Mutations in an antibody Fv directed at the phage protein ninH

An arginine projecting from a helix marked the binding site on protein ninH from a Salmonella phage. In the starting antibody Fv complex it met two heavy-chain glutamates, with further arginines and a leucine–tyrosine patch nearby. All structures and binding outcomes described here were computed, and none was measured.

Target sequence: MTHTVKTIPDMLIETYGNQTEVARRLSCHRNTVRRYLYDKEARYHAIVNGVLMIHQGGRGIYDRNQH

Starting Fv: VH: EVQLVESGGGLVQPGGSLRLSCAASGFTYKDSEDNWVRQAPGKGLEWVGEIFKILGFKTTHYAESVKGRFTISRDDSKNSLYLQMNSLKTEDTAVYYCAREELPDPTGEQNPYYEMPWGQGTTVTVSS VL: DIVMTQTPLSLSVTPGQPASISCKSSQSLYTSDGYHYVNWVLQKPGQSPQRLIYEASKKDSGVPDRFSGSGSGTDFTLKISRVEAEDVGVYYCMQDLDFWTFGQGTKLEIK

The two are predicted to dock like this:
Amino acid sequence: MTHTVKTIPDMLIETYGNQTEVARRLSCHRNTVRRYLYDKEARYHAIVNGVLMIHQGGRGIYDRNQH
Amino acid sequence: EVQLVESGGGLVQPGGSLRLSCAASGFTYKDSEDNWVRQAPGKGLEWVGEIFKILGFKTTHYAESVKGRFTISRDDSKNSLYLQMNSLKTEDTAVYYCAREELPDPTGEQNPYYEMPWGQGTTVTVSS
Amino acid sequence: DIVMTQTPLSLSVTPGQPASISCKSSQSLYTSDGYHYVNWVLQKPGQSPQRLIYEASKKDSGVPDRFSGSGSGTDFTLKISRVEAEDVGVYYCMQDLDFWTFGQGTKLEIK
Repeated sequence: MTHTVKTIPDMLIETYGNQTEVARRLSCHRNTVRRYLYDKEARYHAIVNGVLMIHQGGRGIYDRNQH
Repeated sequence: EVQLVESGGGLVQPGGSLRLSCAASGFTYKDSEDNWVRQAPGKGLEWVGEIFKILGFKTTHYAESVKGRFTISRDDSKNSLYLQMNSLKTEDTAVYYCAREELPDPTGEQNPYYEMPWGQGTTVTVSS
Repeated sequence: DIVMTQTPLSLSVTPGQPASISCKSSQSLYTSDGYHYVNWVLQKPGQSPQRLIYEASKKDSGVPDRFSGSGSGTDFTLKISRVEAEDVGVYYCMQDLDFWTFGQGTKLEIK
């Protein structure tokens, strides 16, 4: 038994940028996909065995233009 | 700051074609959602469509009223957004705006970088 | 399509008095990610639209403190605590959960 860990950027690459398809696979909205677009190091979310998990702690000022 | 300027509006007969441009200037261009919104004379705002660029990929979506007739594209080298309008109808008469929606903030706090600039609009008149 | 319904469609207010605009959506705009995907947009006479409020209650930069947004689920409200002459225009609620949909607009005038 293995466990897979992905990020939303990983799934966007797999779907050729199809945010609607990523949202469908994760049972979330496309705005959630857009919110974690730059979180390739899984600081604010992770996808574990296809299930989206959102980190609720450690929130602060975030400048996505600096990442 | 990002500034958006639309151009290419004019008078056209039903069945005709017109191409609108939206030139962006200001700071660096990043993954974003670009939208076209129109406003018929004396009416409210109506969403026309979007182009979404993410990680080098581009996808488009359209309002049902324009699907199959309008095409949105983007030229990153010119930092410009386009709306190709074909098979124009009198009900397409409107001021057309471009607007950019910056991506939402994962922290949930108010974020000065989450902006929605709008252009000043360009007028399209479709009449016989 | 998500339908946004505004009331009232027209509002005439004495300067210094409060104003309140209601917006109802045909489905919930609150998602499991914890956010409300509702914006308030103002179009002043002869100008382009400008966003005032995003995520139901967060003010854009430069928006006066007299503006506030509230609500949850399908019911949202924009309030102006003390209307000024510069506030005239048409106010739209807008959802950005599933593409964009605008309400019909509320025209605010000074009496």

Numbering runs sequentially along each chain, not by an antibody scheme, and residues without a chain label belong to the target. Each design was compared with its parent, the best design up to that point.

1. Heavy-chain D31F, F52H and I54V replaced, respectively, a hydrogen bond partner of Tyr38, a ring against Gln19 and the central Arg34, and a side chain against Leu12 and Leu37. There was reason to expect weaker binding, and the parent was kept. No reliable pose emerged, so the cause remained unclear.

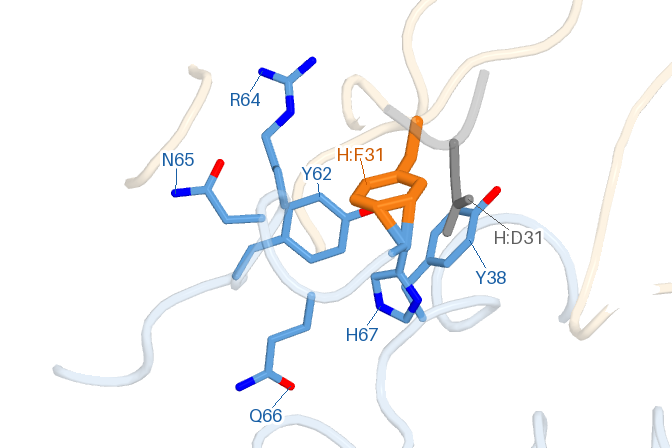
Heavy-chain D31F near Tyr38 and Arg64, with the parent overlaid on the new pose (old side chain gray, new orange, target residues blue). The close-ups each come from a single predicted structure, whose polar contacts are dashed; the text counts only contacts that most of the models share.

2. Heavy-chain L55F and P104V were combined with light-chain D33A. The leucine had touched Leu12 and Leu37, the proline Arg34 and Arg35, and the aspartate had hydrogen-bonded to Thr32. Predicted binding stayed about where it was, and the mutations were dropped. The pose was too uncertain to interpret.

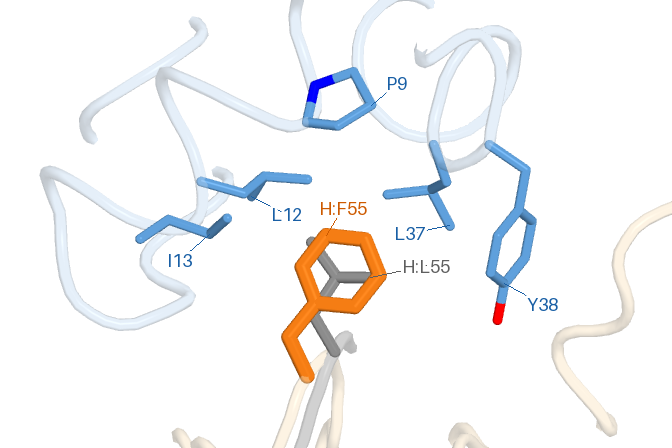
Heavy-chain L55F among Pro9, Leu12, Ile13 and Leu37.

3. Heavy-chain D31I and D105W and light-chain Y37T altered hydrogen-bonding residues: the first had engaged Tyr38 and the others Arg35, heavy-chain Asp105 through its backbone. The set seemed binding-neutral in the prediction and was not kept. Its contacts could not be assigned with confidence.

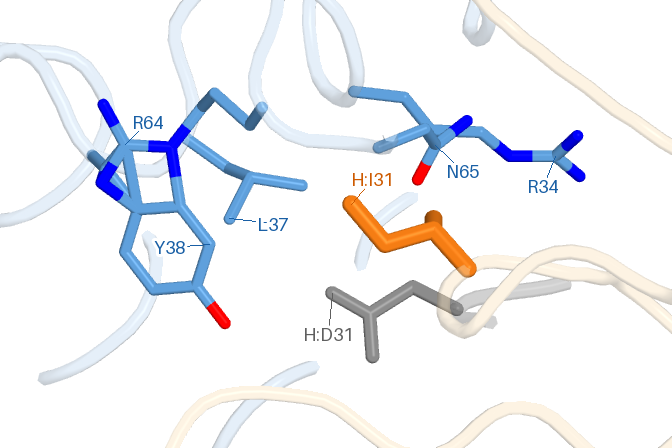
Heavy-chain D31I near Leu37 and Tyr38, with the parent overlaid on the new pose.

4. Heavy-chain K30T changed a CDR-H1 lysine that only grazed Tyr38. Computed binding was level with the parent, which was retained. The threonine brushed Tyr38, Arg64 and Asn65, suggesting a peripheral position.

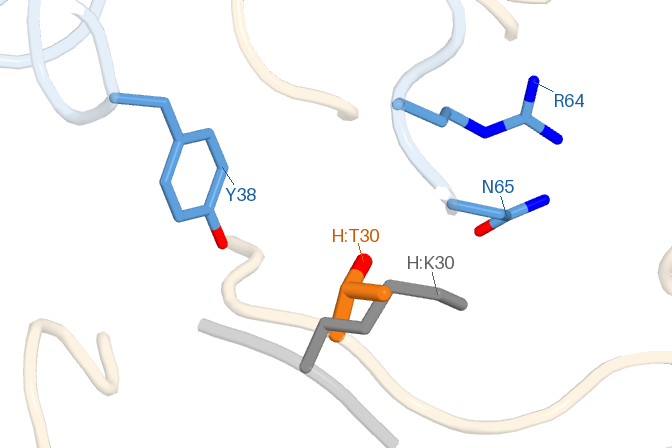
Heavy-chain K30T beside Tyr38, Arg64 and Asn65.

5. Heavy-chain L55Y and T107D accompanied light-chain L97I. The old residues had, in order, packed against Leu12 and Leu37, skimmed Arg59, Gly60 and Tyr62, and rested on His29. There was reason to expect much stronger binding, and this design became the parent. In a shifted pose, heavy-chain Tyr55 lay against Pro9, Leu12, Ile13 and Lys40 and hydrogen-bonded to the Leu37 backbone. Heavy-chain Asp107 had no stable contact, and light-chain Ile97 stayed on His29. The tyrosine, pairing a broad ring with a hydroxyl that phenylalanine lacks, was the likeliest contributor, although it was not tested alone.

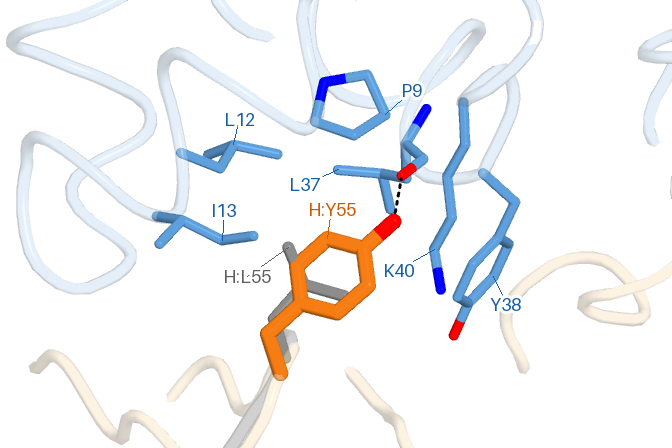
Heavy-chain L55Y with Pro9, Leu12, Ile13, Leu37 and Lys40.

6. Heavy-chain F52T came with light-chain Y35D and K59Y. The phenylalanine had contacted Gln19 and Leu37, the tyrosine Arg35 and Arg59, and the lysine nothing consistently. Modelled binding got worse, so the parent stood. The pose moved, heavy-chain Thr52 kept Gln19 but not Leu37, and neither new light-chain residue held a contact. Lost aromatic packing was a plausible cause.

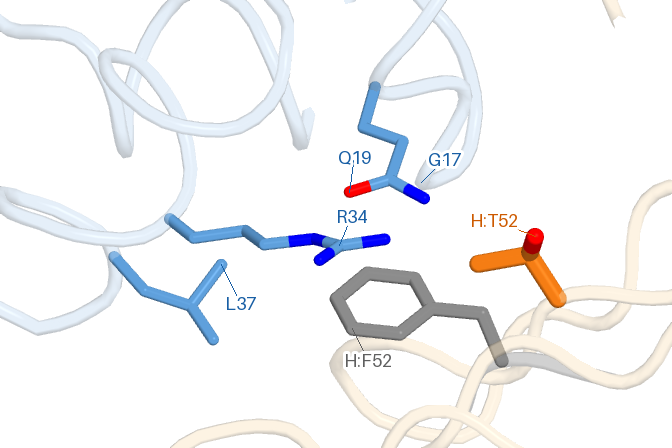
Heavy-chain F52T near Gln19, Arg34 and Leu37.

7. Heavy-chain D31Y and P106Y and light-chain E55D replaced a hydrogen bond partner of Tyr38, a proline without steady contacts and a glutamate paired with Arg35. The set appeared to hurt predicted binding severely and was discarded. Without a dependable pose, crowding by the rings or the shorter reach of aspartate remained conjecture.

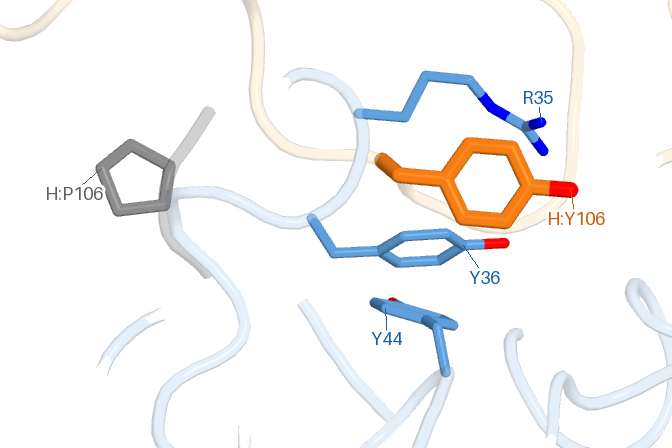
Heavy-chain P106Y near Arg35, Tyr36 and Tyr44, with the parent overlaid on the new pose.

8. Light-chain Y35V removed a ring that had lain against Arg35 and hydrogen-bonded to Arg59. Predicted binding was flat, and the parent was kept. Valine scarcely reached Arg35, so the ring seemed dispensable, and its loss alone probably did not explain design 6.

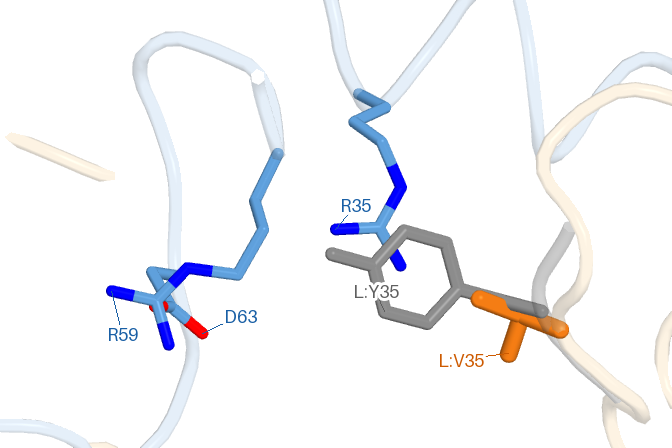
Light-chain Y35V with Arg35, Arg59 and Asp63.

9. Heavy-chain E101W and L103Y were joined by light-chain D96T. Both acids had formed salt bridges with Arg34, the aspartate also bonding to Asn31, while the leucine had covered Leu37 and Tyr38. Binding was expected to be neither stronger nor weaker, and the parent remained. The tyrosine preserved the packing, the tryptophan grazed Arg34, and the threonine backbone bonded to it. A new salt bridge from heavy-chain Glu50 to Arg34 may have compensated for the lost charges.

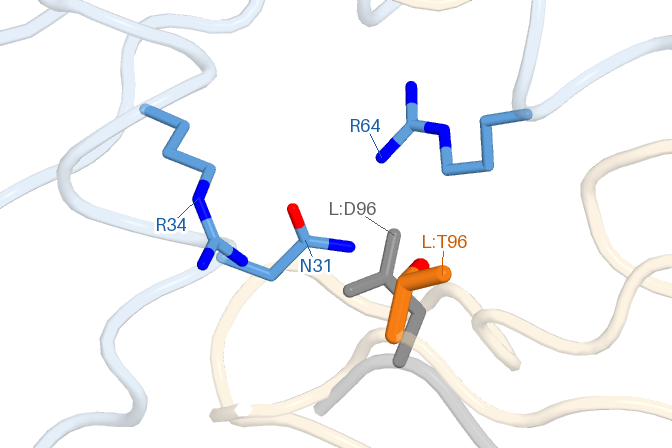
Light-chain D96T with Asn31, Arg34 and Arg64.

10. Heavy-chain P106A and Y114G and light-chain K59R changed residues that lacked stable target contacts. Predicted binding got better, and all three were carried forward. The alanine lightly touched Tyr38, and the others still had no steady partner. Direct contacts did not explain the gain, although heavy-chain Ile54 added packing on Leu12 and Gly17.

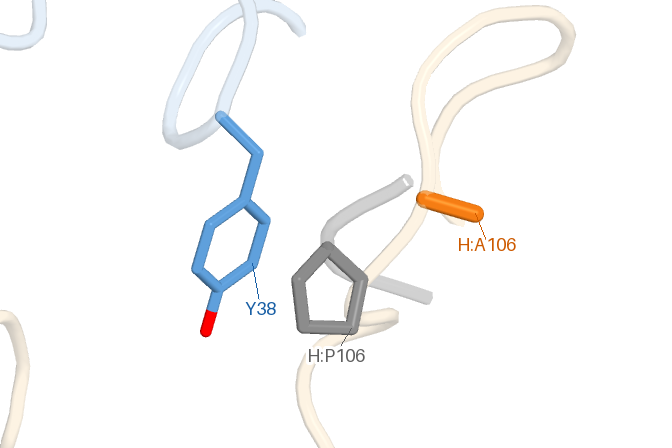
Heavy-chain P106A beside Tyr38.

11. Light-chain T31N, D33G and I97L altered two residues resting on His29 and an aspartate bonded to Thr32 and Arg35. The combination seemed neutral for computed binding and was set aside. The asparagine hydrogen-bonded to His29 and Thr32, the glycine backbone to Arg59, and the leucine remained on His29. These bonds may have offset the lost salt bridge.

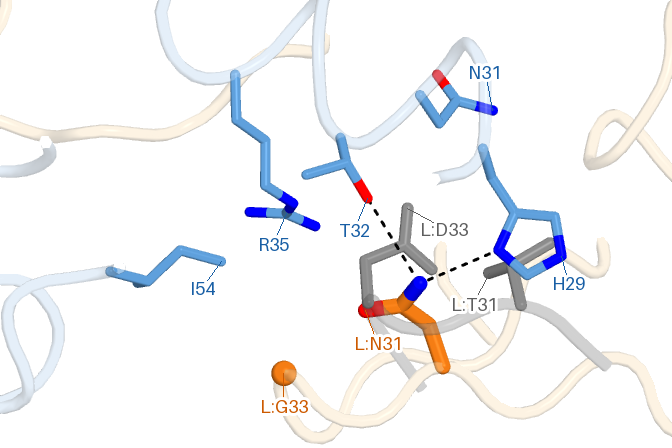
Light-chain D33G and T31N near His29, Thr32 and Arg35.

12. Heavy-chain F52N, E101D and P104I replaced the ring on Gln19 and Leu37, a glutamate paired with Arg34 and a proline grazing Tyr38. Predicted binding fell relative to the parent, which was retained. The aspartate kept the salt bridge and the isoleucine still grazed Tyr38, but the asparagine only brushed Gln19 and Arg30. Together with designs 1 and 6, this suggested a need for the large nonpolar ring of heavy-chain Phe52.

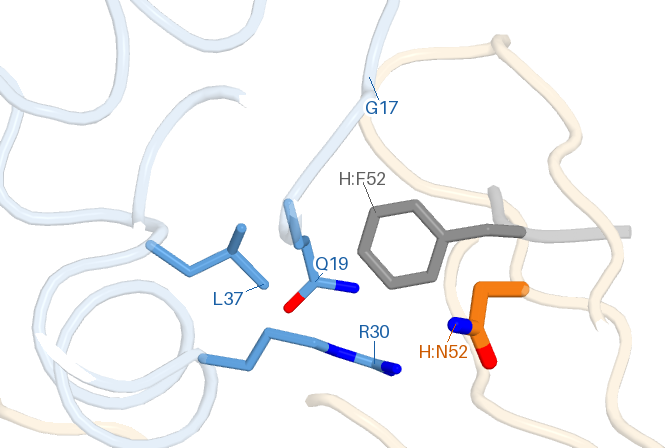
Heavy-chain F52N near Gln19, Arg30 and Leu37.

13. Heavy-chain Q110S and light-chain D33A and I97L changed, respectively, contacts with Tyr36, with Thr32 and Arg35, and with His29. The set probably hurt predicted binding and was not adopted. The serine and alanine made only glancing contacts, the leucine kept His29, and heavy-chain Glu101 lost its Arg34 salt bridge. Since light-chain Asp33 had been replaced without evident cost in designs 2 and 11, the combined losses were the likelier cause.

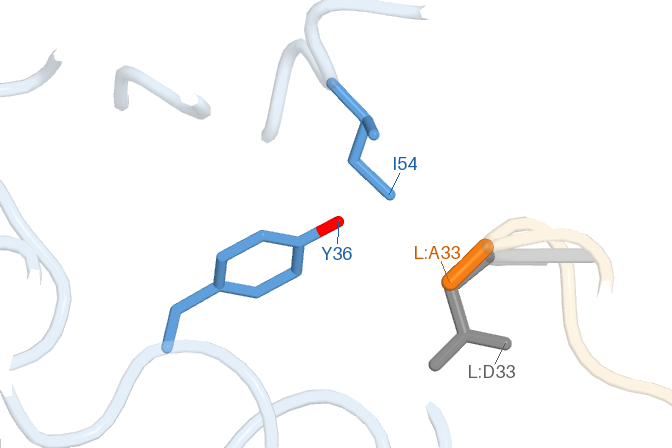
Light-chain D33A near target Tyr36 and Ile54, with the parent overlaid on the new pose.

14. Heavy-chain P104I alone replaced the CDR-H3 proline at the edge of Tyr38. There was reason to expect stronger binding, and this design became the parent. The isoleucine itself still hardly touched Tyr38. However, heavy-chain Asp107 gained a hydrogen bond to Tyr44, and light-chain Asp96 took over the Arg30 salt bridge from heavy-chain Glu50. The benefit was probably indirect, perhaps through loop shape, and implied that the other mutations had caused the decline in design 12.

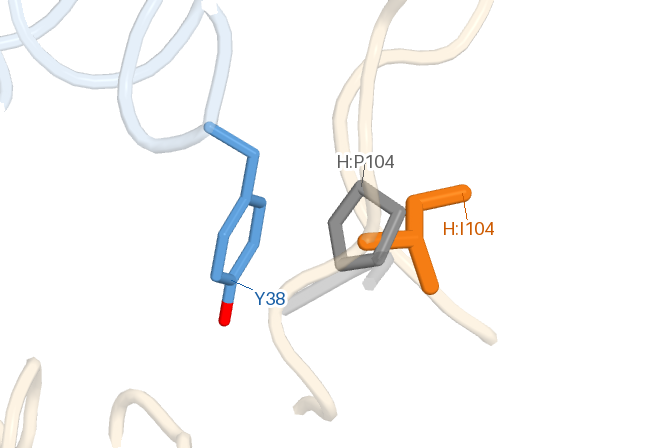
Heavy-chain P104I beside Tyr38.

15. Heavy-chain G108E and E109Y came with light-chain D96L. The glycine had skimmed Arg59, the glutamate had no steady partner, and the aspartate had bonded to Arg30 and Asn31. Computed binding got worse, and the parent stood. Heavy-chain Glu108 formed a salt bridge with Arg59 and the tyrosine brushed Tyr44 and Arg59, but the leucine kept only a backbone bond to Asn31. Losing the aspartate's hold on Arg30, plus the heavy-chain Asp107 bond to Tyr44, may have outweighed the gains.

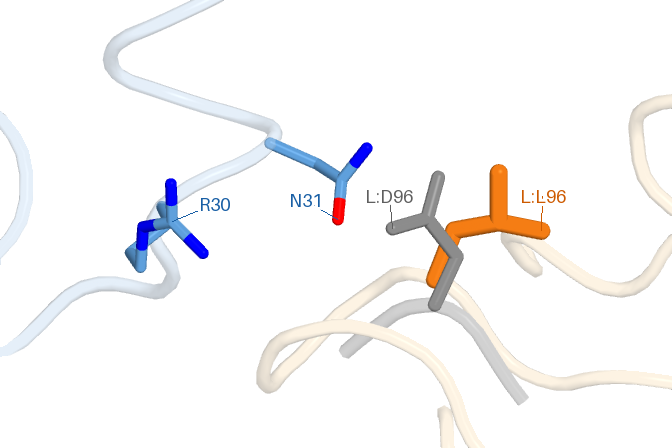
Light-chain D96L with Arg30 and Asn31.

16. Heavy-chain E50S and Y113D and light-chain I97W replaced residues that had grazed Gln19, packed against Arg34 and rested on His29, respectively. They seemed to hurt modelled binding and were dropped. The serine held no contact, the aspartate bonded to His67, and the tryptophan stayed on His29 while adding backbone bonds to it and Asn31. The pose shifted and heavy-chain Phe52 left Gln19 and Leu37, a possible reason for the decline.

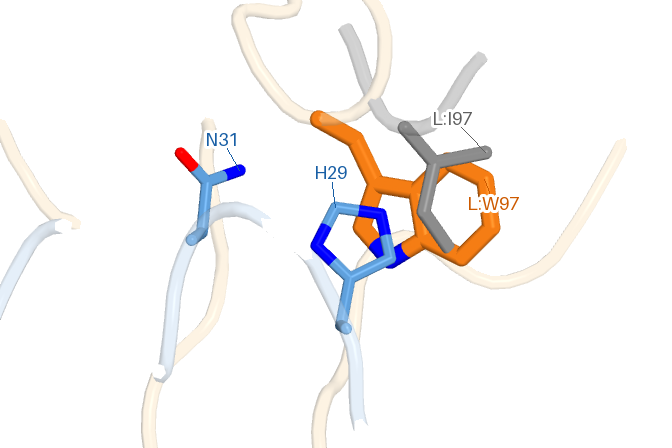
Light-chain I97W with His29 and Asn31.

17. Heavy-chain L103Y and D107Q accompanied light-chain Y35K. The leucine had covered Arg34, Leu37 and Tyr38, the aspartate had bonded to Tyr44 and Arg59, and the tyrosine had lain on Arg35. Predicted binding was far below that of the parent, which was kept. No trustworthy pose was obtained. Heavy-chain L103Y had been tolerated in design 9, so repulsion between the lysine and Arg35, or loss of the aspartate's bonds, were tentative explanations.

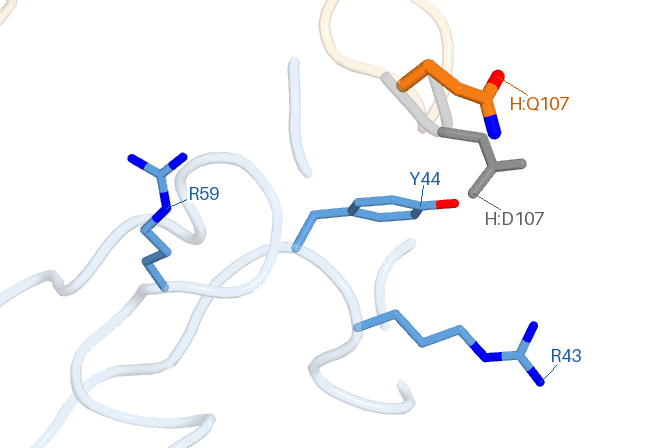
Heavy-chain D107Q near Arg43, Tyr44 and Arg59.

Design 14 was the best overall, with predicted binding far better than at the start and a confidently modelled interface. It carried heavy-chain L55Y, P104I, P106A, T107D and Y114G and light-chain K59R and L97I.

Final Fv: VH: EVQLVESGGGLVQPGGSLRLSCAASGFTYKDSEDNWVRQAPGKGLEWVGEIFKIYGFKTTHYAESVKGRFTISRDDSKNSLYLQMNSLKTEDTAVYYCAREELIDADGEQNPYGEMPWGQGTTVTVSS VL: DIVMTQTPLSLSVTPGQPASISCKSSQSLYTSDGYHYVNWVLQKPGQSPQRLIYEASKRDSGVPDRFSGSGSGTDFTLKISRVEAEDVGVYYCMQDIDFWTFGQGTKLEIK

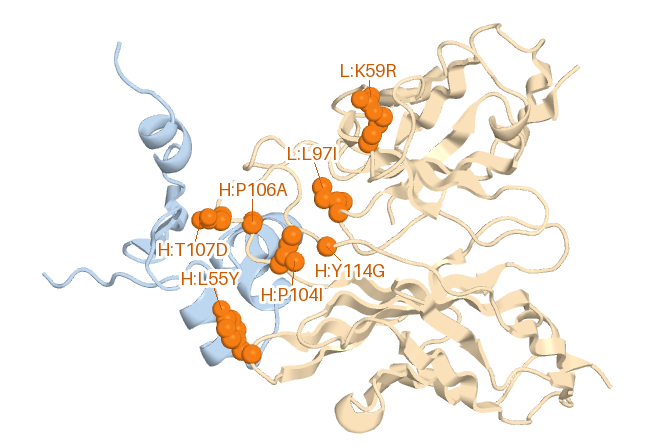
The final complex, with the target pale blue, the Fv pale orange and side chains that differ from the start as orange spheres.

The predictions favored a largely hydrophobic CDR-H2 over the surface around Leu12 and Leu37: heavy-chain Phe52, Ile54 and Phe57, with Tyr55 supplying both packing and a hydrogen bond to the target backbone. Tyr38 was met by the nonpolar heavy-chain Leu103 and the hydrogen-bonding heavy-chain Asp31. The arginines were matched with acids, namely heavy-chain Glu33 and Glu101 at Arg34, light-chain Asp33 and Glu55 at Arg35, and light-chain Asp96 at Arg30, though some were replaceable when other bonds formed. In CDR-H3, the models favored heavy-chain Ile104, the only gain isolated to one mutation, in a loop that brought heavy-chain Asp107 to Tyr44.

The predictions argued against smaller or polar residues at heavy-chain position 52, aromatic ones at heavy-chain position 31 and charged ones at light-chain position 35. Each of these patterns recurred, but only in designs that carried other mutations as well.